Interviewer: The target is a tetratricopeptide repeat protein from Hortaea werneckii: MPSFLNPHPFRTSTTPKKSPPQQPPKLSSAHIDLWEHAALLYHHFEWHSAIETFQHLFHTLPTSSAEARTRCLLNAGIIQARLGDYALAAQTLEDAARTDAD

The starting nanobody, numbered sequentially like the target, is: DVQLQESGGGSVQAGGSLTLSCTASGLDLSDYITGWYRQAPGKERELIATISRSGRTIYKDSVQGRFIITRDNTGDNTKSTVTLQMNRLKPEDTAVYYCNTFNSILGESTWGQGTRVTVSS

Predicted complex (target, then binder):
């Protein structure tokens, strides 16, 4: 399972060499703050609030930020699955797949 | 090691105000989210206010507009203070209030010992 709590989901740590990497648009400090807030909520077992925060972040991110939007839905779906809401989680993960295909 | 100490708790009548302080030692708060939690008798601890590394604040709906979180970083990591100004207090605000710092990179938190707030009707 991919790490959904990667503290730097909007950055890469390496530079590719051959072709220019397709970089997501830079995210505002407000979006980064919300991401870190959702991580805090998850680690402190406020999982419904963490889901809501990732869903809100998905809604407020520009549609051109497909990678960041996809990661928000992946994280929300993973938490829903951990809560046992498997049908809801499956729907959320399908939405993430559609966002990634853009 | 990181140490947090809360102060400013006490008893107040409904409608009153209190100011809580959380003093951190051994921290560079530019790397942490800081927040206030509370735990009412018989209830789970809840997050009520945070201040992000960039200074943005988020409040739980039940305290929005009544509570104000602020942070003072002096640029010296031996003294850092986060304050919670609590206005228009209600009996349901009665709880032990905890200061917390969260390292978003490590997923780790540091907690203070708590300070008791009692709001009588």
């Amino acid at each position: 399972m991919p790490s959904f709590l990667n503290p730097h989901p909007f950055r890469t740590s390496t530079t590719p060499k051959k072709s220019p990497p397709q970089q997501p648009p830079k995210l505002s400090s407000a979006h980064i703050d919300l991401w870190e807030h959702a991580a805090l909520l998850y680690h402190h077992f406020e999982w419904h609030s963490a889901i809501e925060t990732f869903q809100h972040l998905f809604h407020t991110l520009p549609t051109s930020s497909a990678e960041a939007r996809t990661r928000c839905l992946l994280n929300a779906g993973i938490i829903q699955a951990r809560l046992g809401d498997y049908a809801l989680a499956a729907q959320t993960l399908e939405d993430a797949a559609r966002t990634d295909a853009d | 090691d990181v140490q947090l100490q809360e102060s400013g708790g006490g008893s107040v009548q409904a409608g009153g105000s209190l100011t809580l302080s959380c003093t951190a030692s051994g921290l560079d708060l530019s790397d942490y989210i800081t927040g206030w939690y509370r735990q009412a008798p018989g209830k789970e601890r809840e997050l009520i206010a945070t201040i992000s590394r960039s200074g943005r604040t988020i409040y739980k709906d039940s305290v929005q507009g009544r509570f104000i979180i602020t942070r003072d970083n002096t640029g010296d990591n031996t003294k850092s203070t986060v304050t919670l100004q609590m206005n228009r207090l209600k009996p349901e605000d009665t709880a032990v209030y905890y200061c917390n710092t969260f390292n978003s990179i490590l997923g780790e938190s540091t907690w203070g010992q708590g300070t008791r707030v009692t709001v009588s009707s």

Designer: All structures and binding effects here are computed predictions, not measurements.

Interviewer: Assess whether changing the binder's Ser52 to Thr, Ser54 to Asp and Arg56 to Tyr damages binding.

Designer: It does; predicted binding suffers badly. In the starting design, these CDR2 residues converge on target Asp33, the serines through hydrogen bonds and the arginine through a salt bridge. The variant has no reliable placement. Removing a positive charge and adding a negative one beside an aspartate is a plausible cause, though no change is isolated.

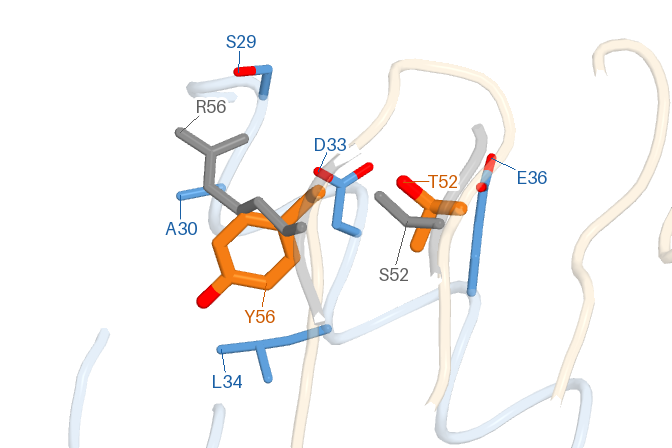
Binder Arg56 to Tyr and Ser52 to Thr near target Ser29, Ala30 and Asp33, with old side chains gray, new ones orange and target residues blue. The close-ups each come from a single predicted structure, whose polar contacts are dashed; only those that persist from model to model count as bonds in the text.

Interviewer: Is binding impaired by Leu106 to Glu?

Designer: Not at all; it's predicted to improve, and this becomes the baseline. Neither side chain at this CDR3 position holds a steady contact, and binder Thr50 loses its packing against target His37, so the contacts don't explain the gain.

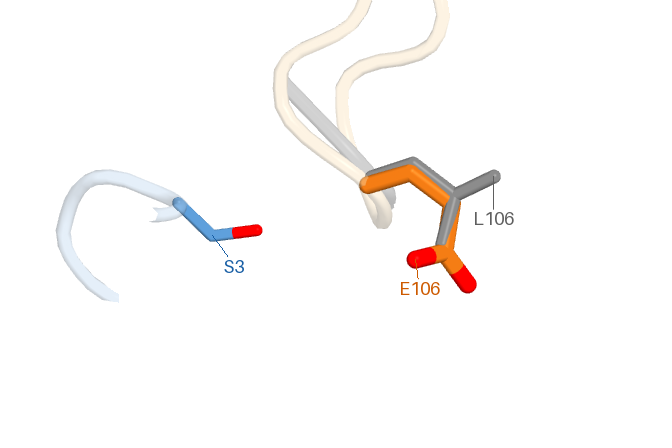
Binder Leu106 to Glu, with target Ser3.

Interviewer: Is a variant with Asn100 to Phe, Ser104 to Thr and Gly107 to Leu better, worse or the same?

Designer: Worse, by prediction, with no dependable binding geometry. In the baseline's CDR3, Asn100 grazes target His44, Ser104 hydrogen-bonds to target Glu36, and Gly107's backbone bonds to target His43. Glycine permits backbone shapes that leucine resists, so the loop may be distorted, but any of the three could be responsible.

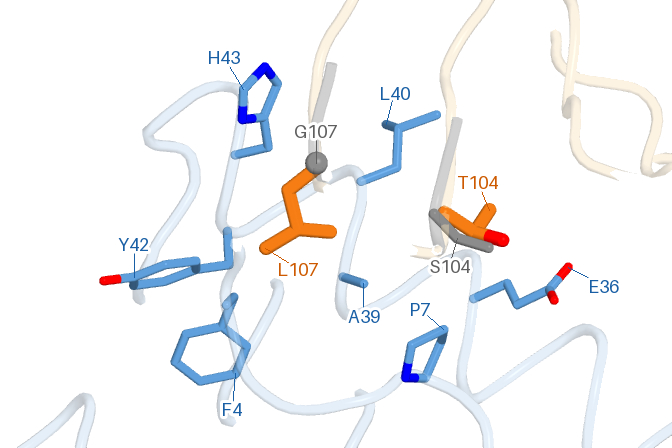
Binder Gly107 to Leu and Ser104 to Thr, overlaid on the earlier pose near target Glu36 and His43.

Interviewer: What are Ile58 to Leu and Asn103 to Asp likely to do to binding?

Designer: Likely nothing, so the baseline stays. In CDR2, leucine rests against target His37 just as isoleucine does, and CDR3 position 103 has no lasting contact either way. Binder Gly107's backbone bond to target His43 disappears without an evident cost.

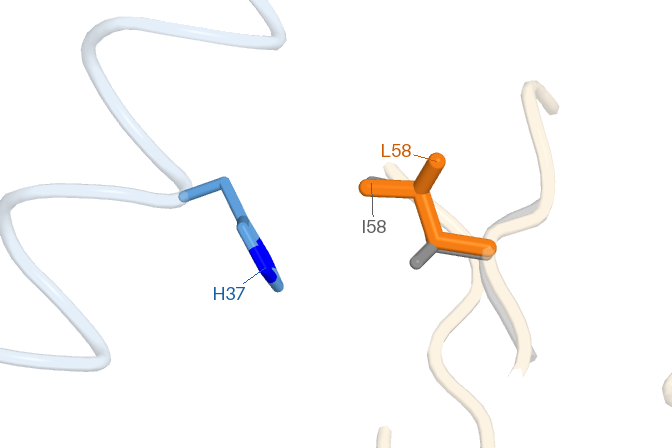
Binder Ile58 to Leu beside target His37.

Interviewer: How does Ile58 to Leu look on its own?

Designer: Unremarkable, with predicted binding about unchanged, and it isn't adopted. The two side chains are equally sized and nonpolar, and target His37 seems to accept either shape against its ring.

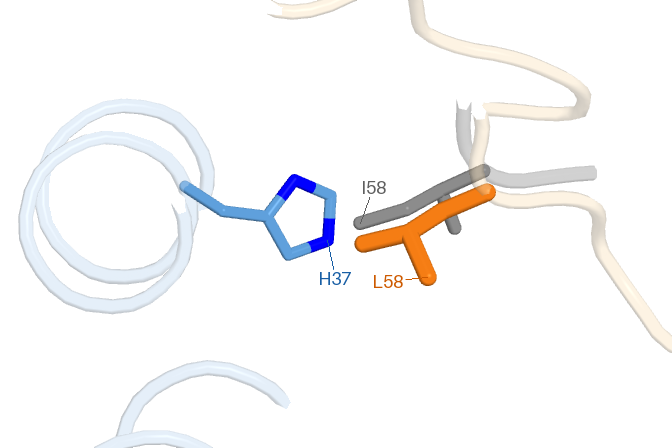
Binder Ile58 to Leu, with target His37.

Interviewer: Does Ile58 to Leu together with Asn100 to Phe make the association less stable?

Designer: No, the modelled association becomes much more stable, and both changes enter the baseline. Where asparagine only brushes target His44, phenylalanine lies against both His44 and Leu40. Framework Tyr37 on the binder also gains a hydrogen bond to target Glu46. Since Leu58 alone is neutral, Phe100 probably drives the gain, its broad ring covering helix surface that asparagine cannot. That also shifts suspicion for the earlier CDR3 setback toward Thr104 or Leu107.

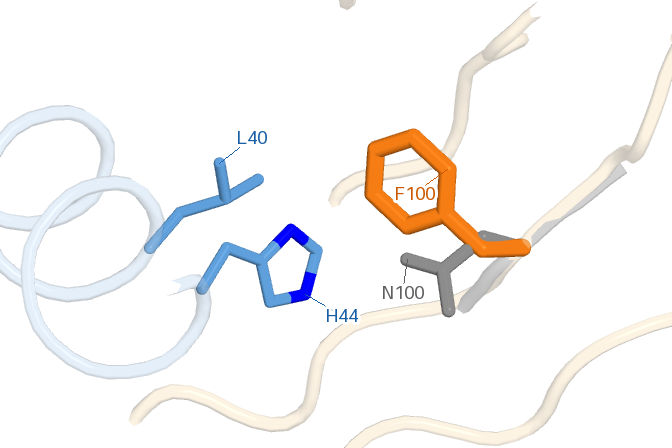
Binder Asn100 to Phe beside target Leu40 and His44.

Interviewer: Assess whether Asp28 to Ile with Ser104 to Val damages binding.

Designer: It does; predicted binding drops sharply, and the nanobody sits differently. Position 28, in CDR1, has no stable contact before or after. Ser104 nestles against target Glu36 and hydrogen-bonds to it, whereas valine has no hydroxyl and hardly reaches it. That lost bond may matter in this version of the loop.

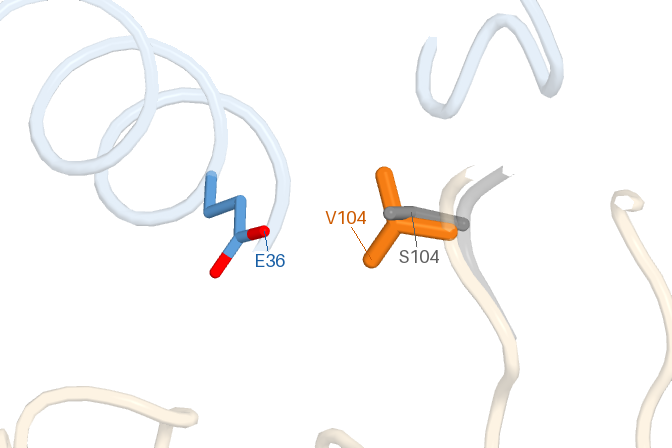
Binder Ser104 to Val near target Glu36, with the old binder overlaid on the new pose.

Interviewer: Is binding impaired by Thr50 to Ser, Gly107 to Tyr and Ser109 to His?

Designer: Yes, severely, in the prediction, and no convincing complex emerges. Thr50 in CDR2 only skims target His37, but Gly107's backbone and Ser109 hydrogen-bond to target His43 and His44, respectively. Rings replacing two small residues may crowd those histidines, although the individual effects are unresolved.

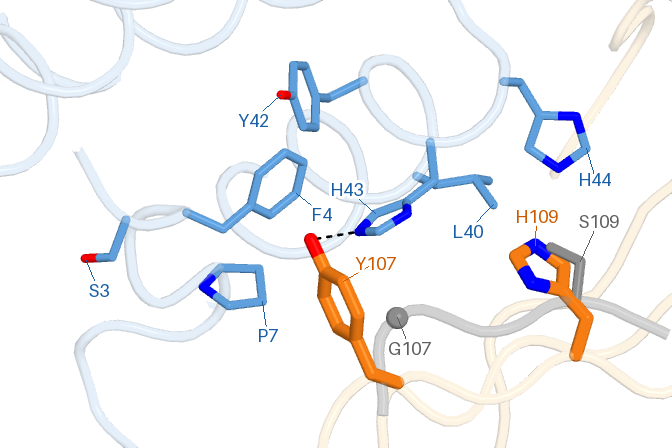
Binder Gly107 to Tyr and Ser109 to His near target His43 and His44.

Interviewer: Is Ser104 to Val alone better, worse or the same as the baseline?

Designer: Much worse, as computed, and its position on the target is uncertain. So valine is enough to cause a large loss without Ile28. My inference is that, with these neighbours, it offers nothing to replace serine's hydrogen bond to target Glu36.

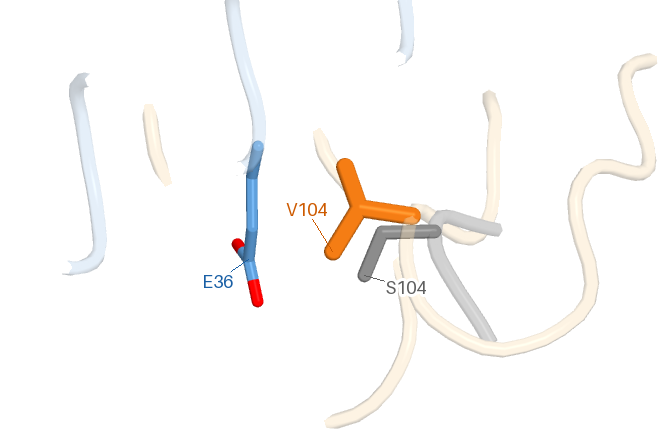
Binder Ser104 to Val, overlaid on the earlier pose beside target Glu36.

Interviewer: What are Arg56 to Leu and Glu106 to Met likely to do to binding?

Designer: Likely diminish it, and the pose shifts. Arg56 hydrogen-bonds to target Ser29, leans on Ala30 and forms a salt bridge with Asp33; leucine merely rests against Asp33. Losing those polar contacts could explain the decline. However, Met106, while making no steady contact, also removes a glutamate that had helped.

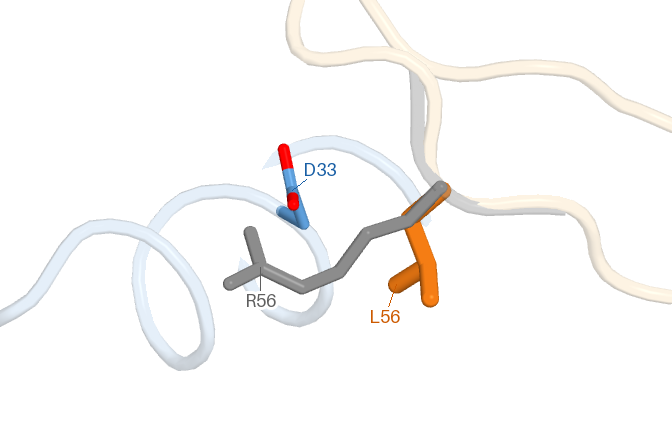
Binder Arg56 to Leu near target Asp33, with the old binder overlaid on the new pose.

Interviewer: How do Ile33 to Thr and Arg53 to Tyr look for binding?

Designer: Very poor; modelled binding deteriorates greatly. Binder Ile33, in CDR1, spans target Glu36 and Leu40, while threonine retains only Leu40. In CDR2, Arg53's salt bridge to target Glu36 gives way to tyrosine lying against target Ile32. As the pose shifts, binder Arg56 presses on target Asp33 but loses its bond to Ser29, and binder Ser104 stops packing against Glu36. Both changes remove contacts with that glutamate, which probably contributes.

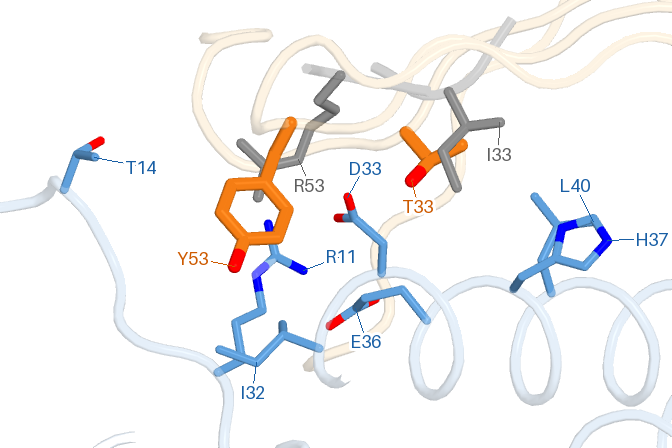
Binder Arg53 to Tyr and Ile33 to Thr near target Ile32, Glu36 and Leu40.

Interviewer: Do Thr50 to Asn, Ser54 to Arg and Glu108 to Ala make the association less stable?

Designer: Yes, it's predicted to be less stable. Position 50 still just grazes target His37, and CDR3 position 108 stays without a firm contact. Arg54 lies along target Ser29 and Asp33 but lacks serine's hydrogen bond to Asp33, and binder Arg56 loses its bond to Ser29. A positive charge near an acid sounds attractive, but the short serine may simply fit better.

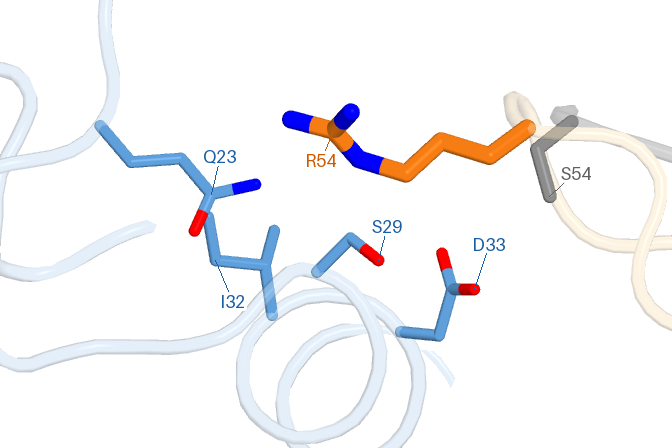
Binder Ser54 to Arg beside target Ser29 and Asp33.

Interviewer: Assess whether Ser52 to Ala with Ile105 to Tyr damages binding.

Designer: It does; computed binding suffers heavily. Alanine still touches target Asp33 but cannot supply serine's hydrogen bond. In CDR3, Ile105 has no steady partner, while tyrosine meets target His8 and hydrogen-bonds to Arg11. Added contacts evidently don't guarantee a gain. The missing hydroxyl at 52 may outweigh them, or the tyrosine may itself be unfavorable.

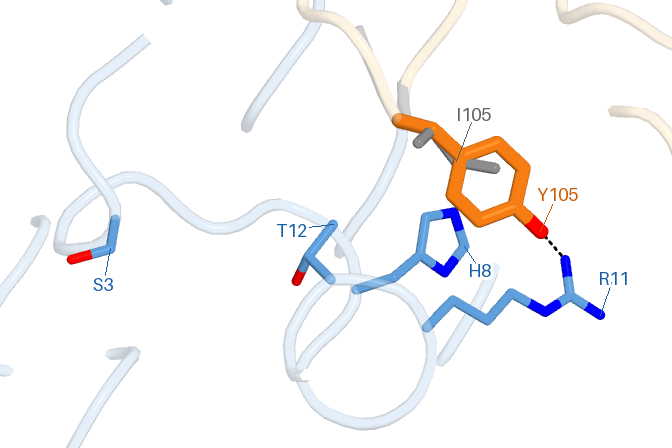
Binder Ile105 to Tyr near target His8 and Arg11.

Interviewer: Is binding impaired by Asp28 to Ile alone?

Designer: No, it's predicted to be preserved, and the baseline stands. Neither residue engages the target consistently, which fits Val104 being the harmful member of their earlier pairing.

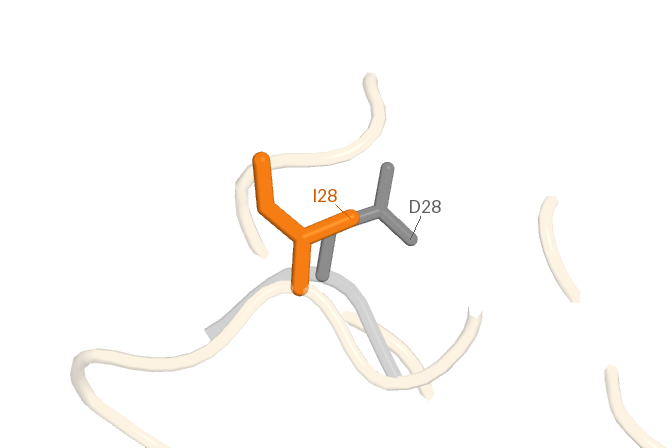
Binder Asp28 to Ile, with the old binder overlaid on the new pose and no target residue close enough to draw.

Interviewer: Is a variant with Asn103 to Asp, Ser104 to Val and Ile105 to Glu better, worse or the same?

Designer: Better, by prediction, and all three join the baseline. Valine gives up the hydrogen bond to target Glu36, but now fits against both Glu36 and Pro7. Glu105 adds a hydrogen bond to target His8, while Asp103 makes no steady contact. The acidic neighbours may position the loop so that valine finds a nonpolar partner in the proline. A change that hurts alone can belong to a favorable combination.

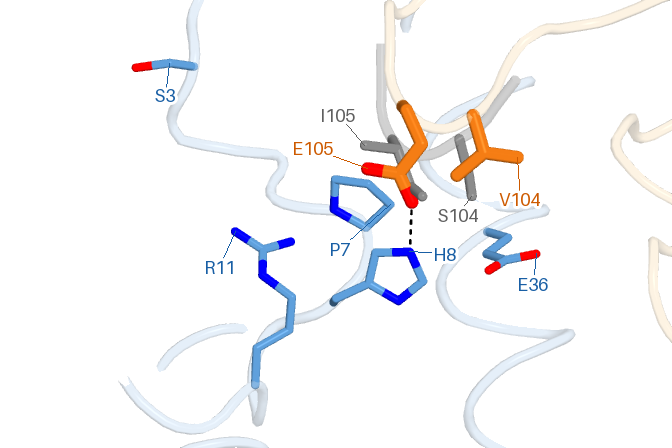
Binder Ser104 to Val and Ile105 to Glu near target Pro7, His8 and Glu36.

Interviewer: What are Leu58 to Ile, Phe100 to Asn and Val104 to Ser likely to do to binding?

Designer: Likely diminish it greatly. Ile58 keeps the contact with target His37. Ser104 regains its bond to target Glu36 and touches His8 in place of Pro7. Asn100, though, leaves target Leu40 and scarcely reaches His44. Two framework hydrogen bonds also vanish, from binder Tyr37 to target Glu46 and from binder Arg45 to target His44's backbone. Losing the phenylalanine is the likeliest cause, though it isn't isolated.

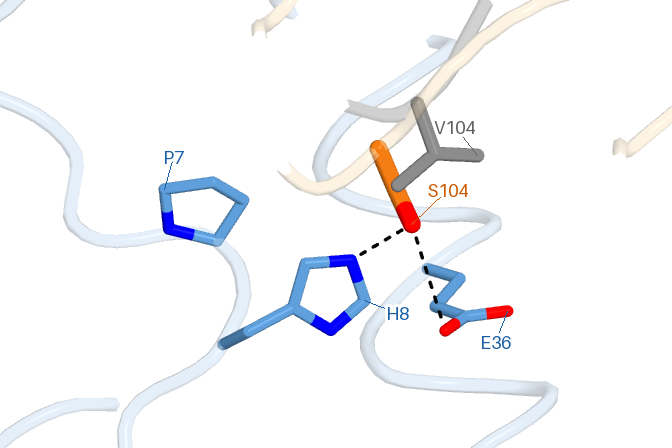
Binder Val104 to Ser near target Pro7, His8 and Glu36.

Interviewer: How do Asp31 to Thr, Ser52 to Thr and Phe100 to Asn look for binding?

Designer: Very poor; predicted binding falls steeply, with no trustworthy docking arrangement. Asp31, in CDR1, has no regular contact to lose. The other changes remove the ring covering target Leu40 and His44 and add a methyl group where serine bonds to target Asp33. Either could be damaging.

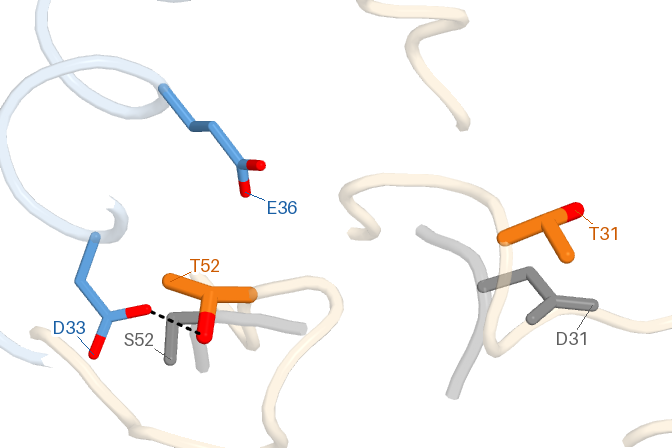
Binder Ser52 to Thr and Asp31 to Thr, with target Asp33 and Glu36.

Interviewer: Which design is best overall?

Designer: The one carrying Ile58 to Leu, Asn100 to Phe, Asn103 to Asp, Ser104 to Val, Ile105 to Glu and Leu106 to Glu. It is predicted to bind far better than the start, with a confidently modelled interface.

Its sequence is: DVQLQESGGGSVQAGGSLTLSCTASGLDLSDYITGWYRQAPGKERELIATISRSGRTLYKDSVQGRFIITRDNTGDNTKSTVTLQMNRLKPEDTAVYYCFTFDVEEGESTWGQGTRVTVSS

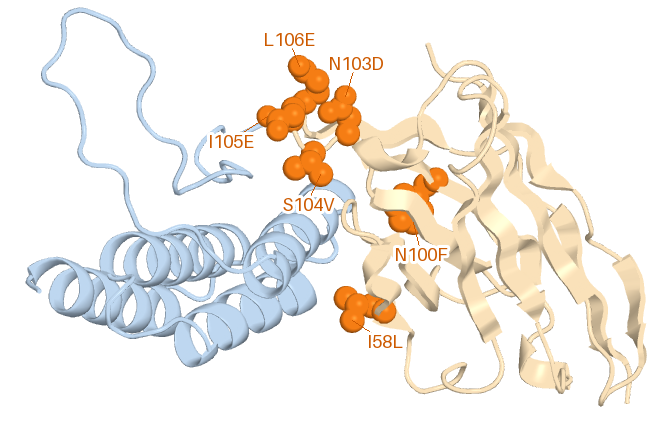
The whole final complex, with the target pale blue, the binder pale orange and side chains that differ from the start as orange spheres.

Interviewer: What does this target want from a binder?

Designer: The predictions favor aromatic cover over the target's helical patch at Ala39, Leu40, His43 and His44. Binder Phe100 and Phe102 provide it, with framework Tyr37 and Trp111 also against His44. Small residues appear to suit binder positions 107 and 109, which hydrogen-bond to the two histidines.

At the target's acidic residues, they favor well-placed hydrogen-bond donors: binder Ser52 and Ser54 for Asp33, and Arg53 for a salt bridge to Glu36. Binder Ile33 bridges target Glu36 and Leu40, and either leucine or isoleucine at 58 suits target His37. Binder Arg56 seems worth keeping, though in the final design it only rests on target Ala30. Binder Val104 is favored alongside Asp103 and Glu105, where CDR3 reaches target Pro7 and His8, and Glu106 helps for reasons the contacts don't reveal.

The predictions argue against introducing Val104 alone. Less firmly, because the changes come in groups, they discourage giving up Phe100, replacing the CDR2 serines and arginines, or adding bulk at 107 and 109.